# Shaping a minibinder for chorismate mutase

The target is chorismate mutase from Methyloceanibacter.

Target sequence: MRQVVLVLLAILASANGPAGADPAGGVHALRHLLVERLGLMEQVAAHKWNERLPIDDPVREANVLAAALARSRAAGLDVRLARRFIVAQMEAAKIVQRFYFDTWRSGGVERLADVPDLEADLRPRIGALSADLIVSMAENSRELTGCSAVSILRPIPETLANVPRAWAVAVDGVLGARVDCP

Starting binder sequence: SELEEEFDVFHELAEELVRIYKEYEWSEEDKEVYLANLAILIGFLEEIVEALGDEKYKQIYEDIKGKYEALQ

A model of the two together, with the target as the first chain:
């Protein structure tokens, strides 16, 4: 009788284990989404370079911000936090794009090969990542106030080592002004 | 309050969208998306004003709504 009860309690505890979700796991998933979104920005820049398009696009940026804030409100995310976060992601993306424009300009590059289509391919993928980021921000809102999140997010990913400022801007938008984490 | 902060964020963005709309040349496709997003923001402001029940915020809402309607 006692061993049967203990086995049932162990099974119930195991069934409830995922309900507590590894707090570090959620922030690592958020980090992965940030890395993936910024990782597409070289290809976005390549399309703009080949088509002689500007990096700054105020009309599109305003539309992206409006749509993302609407989505953030629906997800229950604090709207001031959401605006800071979304603006920071757009700023970080532009830093990556400016880095590649500068690199190609210095290298005398006229046109790049094998560039995905911006409208048909890149923007839908960026849109999906951005929607997932908003959900992840809402899901991790409590954890993002702690120093564990800082230690997970602040280290620069190797794939973004050439654009450390872009990573810093993106992470500052997620964390806000955090003070005194070792 | 949190509602007042939410109003201020959406109002500031709605004013920015009105300003950009007047400053730039537009494809018809981009116009439609832009005005649809602006209409969504106006709807949020209406909801917040109704919840606040504050005459100051109602007047601000009526002003930006009027600017939006003038773009039609």
């Amino acid at each position: 009788m006692r061993q049967v009860v203990l086995v049932l309690l162990a099974i119930l505890a195991s069934a409830n284990g995922p309900a507590g979700a590894d707090p570090a796991g959620g922030v690592h998933a958020l980090r992965h989404l940030l890395v993936e979104r910024l990782g597409l920005m070289e290809q976005v820049a390549a399309h703009k370079w080949n088509e002689r398009l500007p990096i700054d696009d105020p009309v599109r940026e305003a539309n992206v911000l409006a749509a993302a804030l609407a989505r953030s409100r629906a997800a229950g995310l604090d709207v001031r936090l959401a605006r800071r976060f979304i603006v920071a992601q757009m700023e970080a993306a532009k830093i990556v794009q400016r880095f590649y424009f500068d690199t190609w300009r210095s290298g005398g590059v006229e046109r790049l090969a094998d560039v995905p289509d911006l409208e048909a391919d890149l923007r839908p993928r960026i849109g999906a990542l951005s929607a997932d980021l908003i959900v992840s921000m809402a899901e991790n809102s409590r954890e993002l106030t702690g120093c564990s999140a800082v230690s997970i997010l602040r280290p620069i990913p190797e794939t973004l080592a050439n654009v450390p400022r872009a990573w810093a801007v993106a992470v500052d938008g997620v964390l806000g002004a955090r003070v005194d984490c070792p | 309050s949190e509602l007042e902060e939410e109003f201020d964020v959406f109002h500031e963005l709605a004013e920015e969208l009105v300003r950009i709309y007047k400053e730039y040349e537009w494809s018809e496709e981009d116009k439609e998306v832009y005005l649809a997003n602006l209409a969504i923001l106006i709807g949020f402001l209406e909801e917040i004003v109704e919840a606040l029940g504050d005459e100051k915020y109602k007047q601000i809402y009526e002003d930006i709504k009027g600017k939006y309607e003038a773009l039609q």

Every structure and binding outcome here is computed rather than measured.

## Around target Asn63 and Val59

Asn37, on the binder's second helix, hydrogen bonds to target Asn63 and rests against Ala66. Would the p.Asn37Ser design be predicted to bind less well than its parent, the starting binder?

Yes, less well. Serine keeps a hydrogen bond to Asn63 but loses Ala66, probably because it is too short to do both jobs. The parent, always the best design so far, stays unchanged.

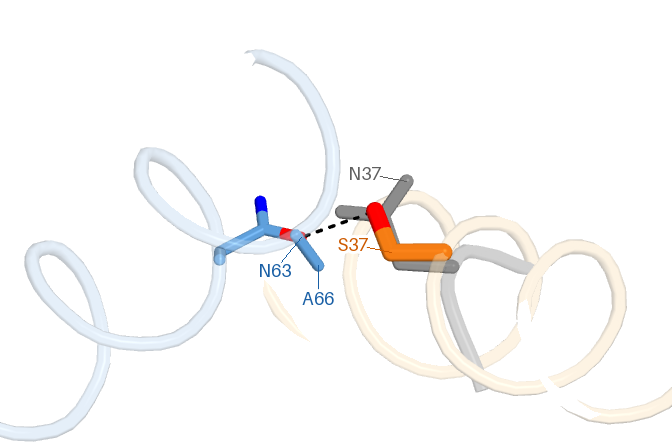
p.Asn37Ser beside target Asn63 and Ala66, with the old side chain gray, the new one orange and target residues blue. Each close-up shows one of several predicted models, with close polar atoms joined by dashes; the text follows the consensus of the predictions, so the two can differ.

Tyr24, in the binder's loop, lies against target Pro58 and Val59. Assume p.Tyr24Phe is introduced. Is binding predicted to drop?

No, it is predicted to stay level. Phenylalanine touches the same two residues, which suggests that the hydroxyl adds little. The parent keeps tyrosine.

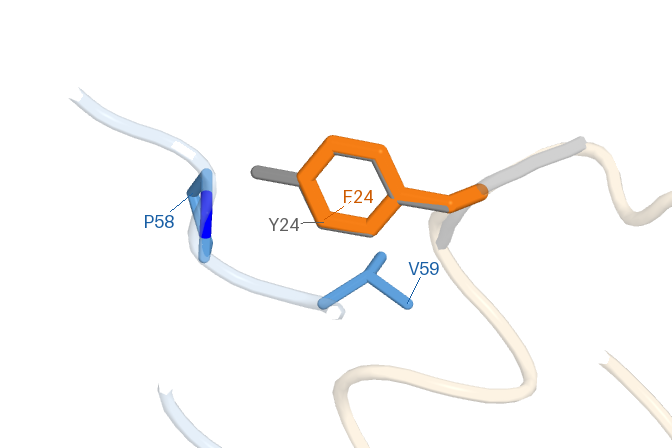
p.Tyr24Phe beside target Pro58 and Val59, with the old binder overlaid on the new pose.

Tyr34, on the binder's second helix, contacts target Val59 and Asn63. Is the predicted effect of p.Tyr34Asn on affinity positive, negative or null?

Positive, and this design becomes the parent. Asn34 only grazes Asn63, but binder Val33 now meets that residue and binder Asn37 gains a hydrogen bond to its backbone. Removing the bulky ring may let the helix settle more snugly.

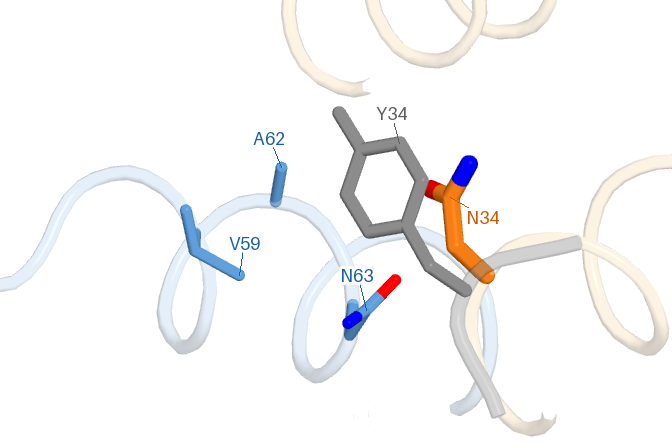
p.Tyr34Asn with target Val59, Ala62 and Asn63.

## Target Ala70 and the arginines

Ile40, further along the same binder helix, just brushes target Ala70. Would p.Ile40Met be expected to make binding weaker or stronger?

Probably neither. Methionine makes fuller contact with Ala70 and binder Val9 reaches target Arg80, but binder Asn37 loses its bond to the target backbone. These changes may cancel, and the mutation is not kept.

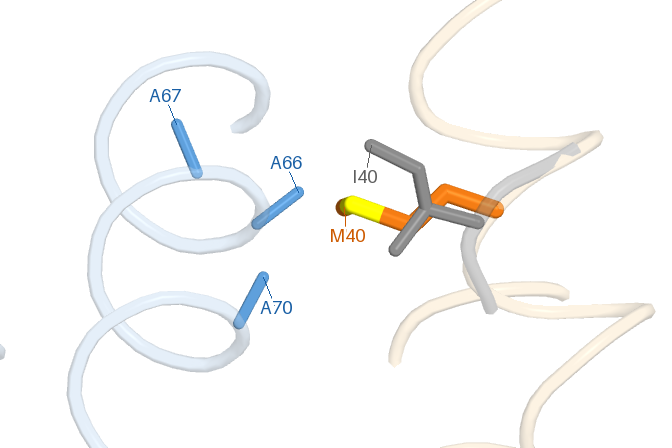
p.Ile40Met with target Ala66, Ala67 and Ala70.

Glu47, also on the binder's second helix, forms a salt bridge with target Arg73. Would the p.Glu47Gln design be predicted to bind less well than the parent?

Yes, so glutamate stays. Glutamine still hydrogen bonds to Arg73, but a neutral amide probably cannot replace the attraction between opposite charges. The bond from binder Asn37 to the backbone of target Asn63 also disappears.

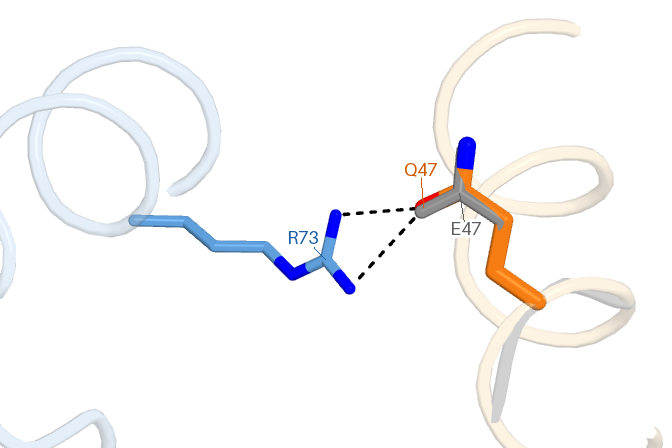
p.Glu47Gln beside target Arg73, with the old binder overlaid on the new pose.

On the binder's first helix, Glu12 makes a salt bridge with target Arg83. Suppose p.Glu12Phe is introduced. Is binding predicted to drop?

Yes, and steeply. Phenylalanine finds no lasting contact with the target, so the design seems to give up a charge pair for nothing in return. The parent keeps Glu12.

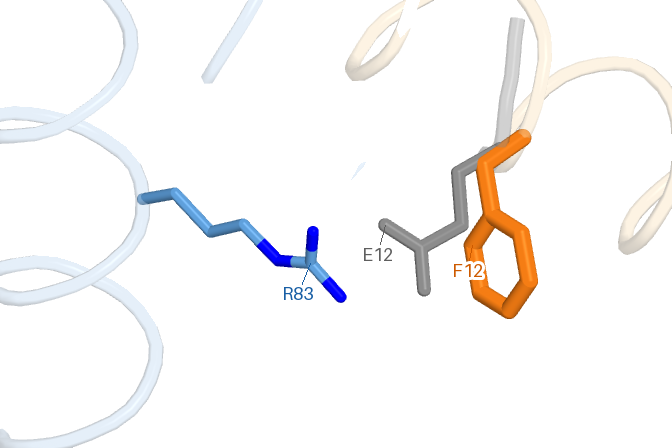
p.Glu12Phe with target Arg83.

Phe44, on the binder's second helix, leans on target Ala70 and Arg73. Is the computed effect of p.Phe44Ile on affinity positive, negative or null?

Positive, so the mutation joins Asn34 in the parent. Isoleucine keeps both contacts while the packing shifts elsewhere. Binder Leu13 moves from target Ala66 to Leu69, binder Leu17 gains target Asn63, and binder Leu41 meets Ala66. Meanwhile, binder Tyr24 and Val33 let go of target Pro58 and Asn63, respectively. The more compact side chain may let both helices seat differently.

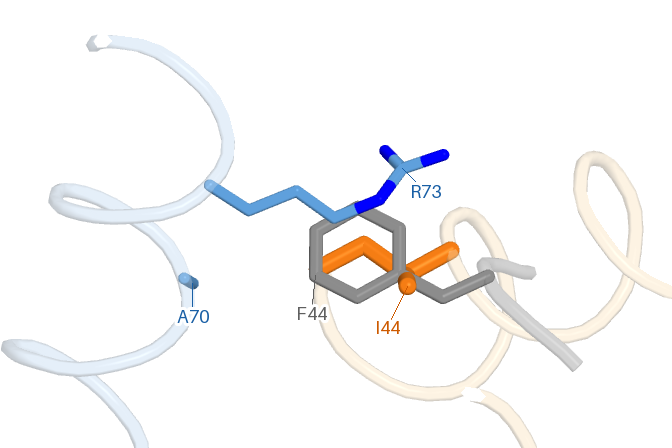
p.Phe44Ile with target Ala70 and Arg73.

In this new parent, Ile40 still only skims target Ala70. Would the p.Ile40Thr design bind more weakly or more strongly?

The prediction is roughly equal binding, and Ile40 stays. Threonine touches Ala70 just as lightly. With methionine also making little difference, this position appears to contribute little.

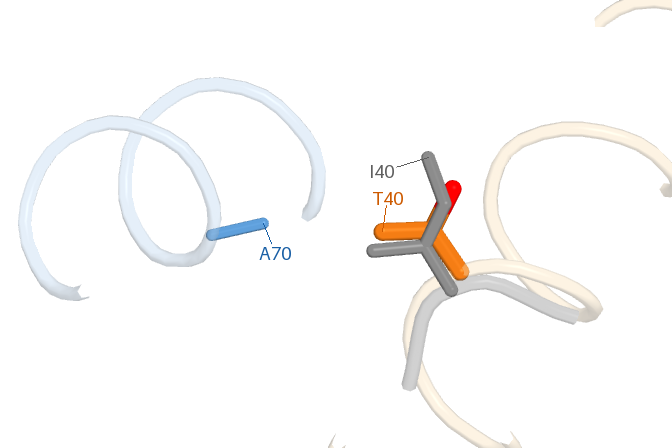
p.Ile40Thr with target Ala70.

Binder Ile44 sits against target Ala70 and Arg73. Would the p.Ile44Leu design be expected to bind less well than the parent?

Yes, less well, so Ile44 is retained. Leucine touches the same residues, and binder Phe10 and Ile48 even gain contacts with Ala70 and Arg73, respectively. The contacts do not explain the decline, though isoleucine's branch near the backbone may fit this spot better.

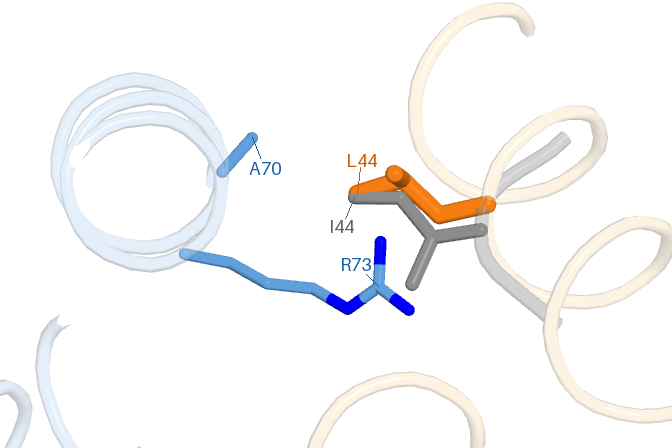
p.Ile44Leu with target Ala70 and Arg73.

Val9, on the binder's first helix, makes a nonpolar contact with target Val79. Assume p.Val9Glu is introduced. Is binding predicted to drop?

Yes, by a large margin, and valine stays. Glutamate touches target Val79 and Arg80 and forms both a salt bridge and a backbone hydrogen bond with Arg83. A few contacts appear elsewhere too, but binder Leu13 loses target Leu69, while target Asn63 loses its contact with binder Leu17 and its hydrogen bond with binder Asn34. These losses, plus the cost of placing a charge against a nonpolar residue, may outweigh the new bridge.

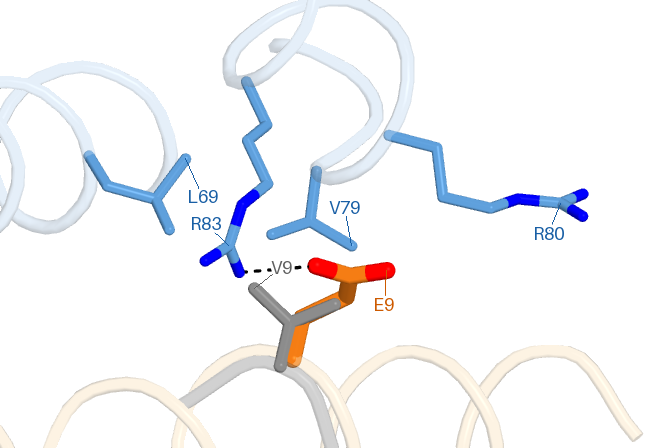
p.Val9Glu with target Leu69, Val79, Arg80 and Arg83.

## The binder's loop and first helix

Binder Tyr24 now rests on target Val59 alone. Is the modelled effect of p.Tyr24Arg on affinity positive, negative or null?

Null, so the parent is unchanged. Arginine makes no persistent contact with the target, which suggests that the ring here is as dispensable as its hydroxyl.

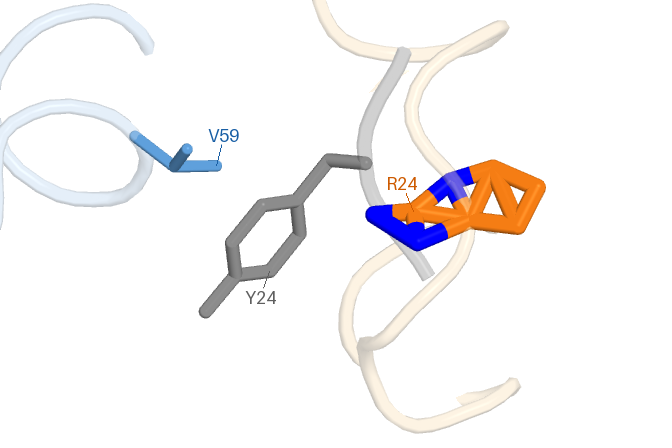
p.Tyr24Arg with target Val59.

Binder Glu12 remains paired with target Arg83. Would the p.Glu12Lys design bind more weakly than the parent, or more strongly?

Far more weakly, according to the prediction, and Glu12 stays. Lysine holds no stable contact and may be repelled by the arginine. Since uncharged phenylalanine also fares very poorly, the lost salt bridge is the likeliest shared cause.

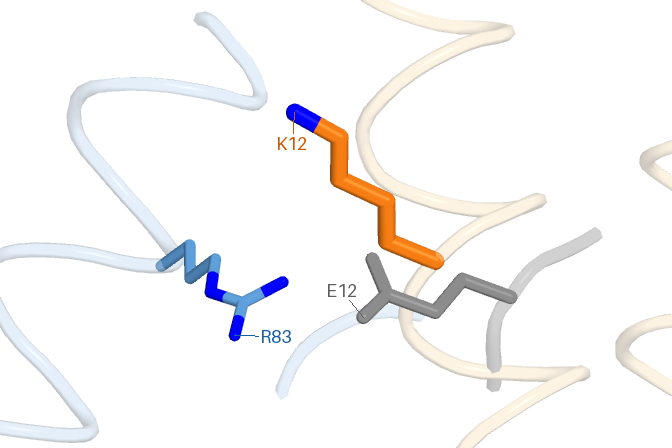
p.Glu12Lys with target Arg83.

Ile20, late in the binder's first helix, touches target Val59. Would the p.Ile20Ala design be predicted to bind less well than the parent?

No, about as well. Alanine still reaches Val59, although binder Leu13 slips off target Leu69. A large side chain seems unnecessary here, but with no gain the parent keeps isoleucine.

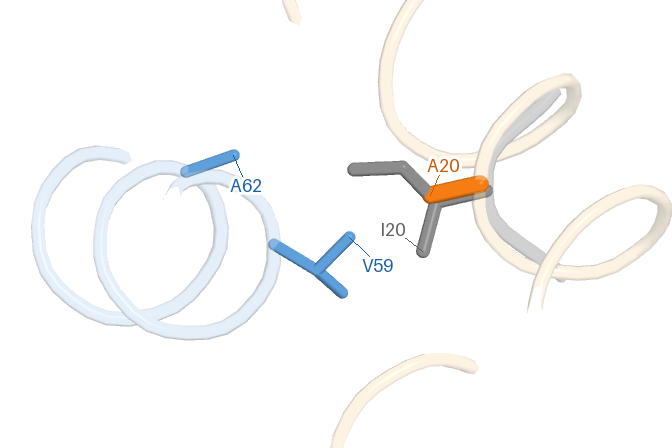
p.Ile20Ala with target Val59 and Ala62.

One turn earlier, binder Leu17 nestles against target Ala62 and Asn63. Suppose p.Leu17Glu is introduced. Is binding predicted to drop?

Yes, it is, and the mutation is set aside. Glutamate only grazes target Ala62, Asn63 and Ala66. Although binder Phe10 gains target Ala70, Asn63 loses its packing with binder Asn34 and a hydrogen bond with binder Asn37. A charged group probably suits this close-packed spot poorly.

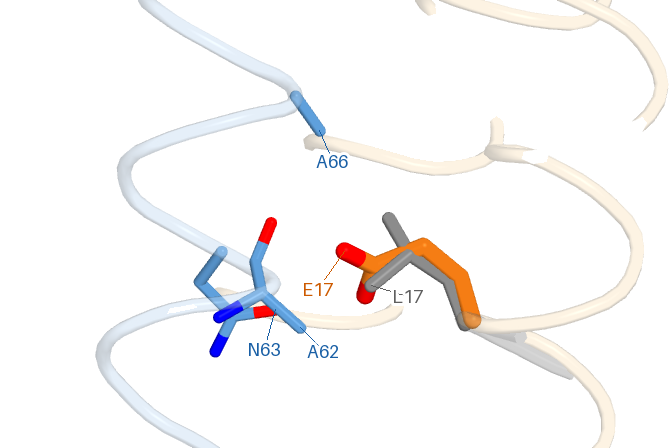
p.Leu17Glu with target Ala62, Asn63 and Ala66.

With binder Leu17 still against target Ala62 and Asn63, is the predicted effect of p.Leu17Ser on affinity positive, negative or null?

Strongly negative, so leucine stays. Serine has no consistent contact with the target. Binder Asn34 and Asn37 suffer the same losses as with glutamate, and binder Leu41 also leaves target Ala66. Together, the two mutations suggest that leucine's nonpolar bulk supports the second helix's contacts as well as its own.

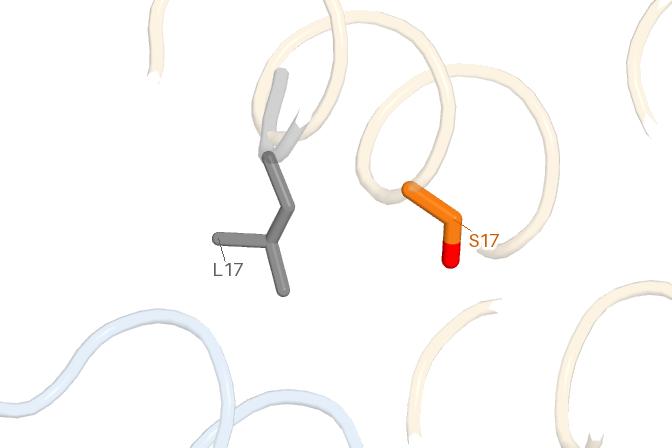
p.Leu17Ser, with the old binder overlaid on the new pose.

## The interface as a whole

The best design is p.Tyr34Asn/p.Phe44Ile. It is predicted to bind far better than the starting binder, and its interface is modelled with confidence.

Its sequence: SELEEEFDVFHELAEELVRIYKEYEWSEEDKEVNLANLAILIGILEEIVEALGDEKYKQIYEDIKGKYEALQ

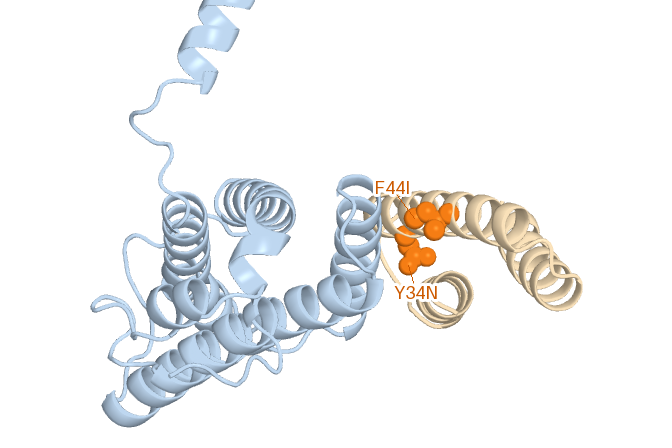
The whole complex, with the target pale blue, the binder pale orange and the side chains of p.Tyr34Asn/p.Phe44Ile as orange spheres.

The predictions favor a binder that meets the target's arginines with acidic side chains: Glu12 for Arg83 and Glu47 for Arg73. Binder Glu5 and Glu6 also form salt bridges, with Arg80 and Arg73, though no mutation tests them.

They also favor well-fitted nonpolar side chains, with binder Val9 on target Val79, Leu17 on Ala62 and Asn63, and Ile44 on Ala70 and Arg73. Asparagine is preferred at binder positions 34 and 37, both of which hydrogen bond to target Asn63 in the best design. Binder positions 20, 24 and 40 tolerate the substitutions tried.

What the predictions discourage in the binder is removing the negative charge at 12 or 47, putting glutamate at 9 or 17, shortening 17 or 37 to serine, and using tyrosine at 34 or phenylalanine or leucine at 44.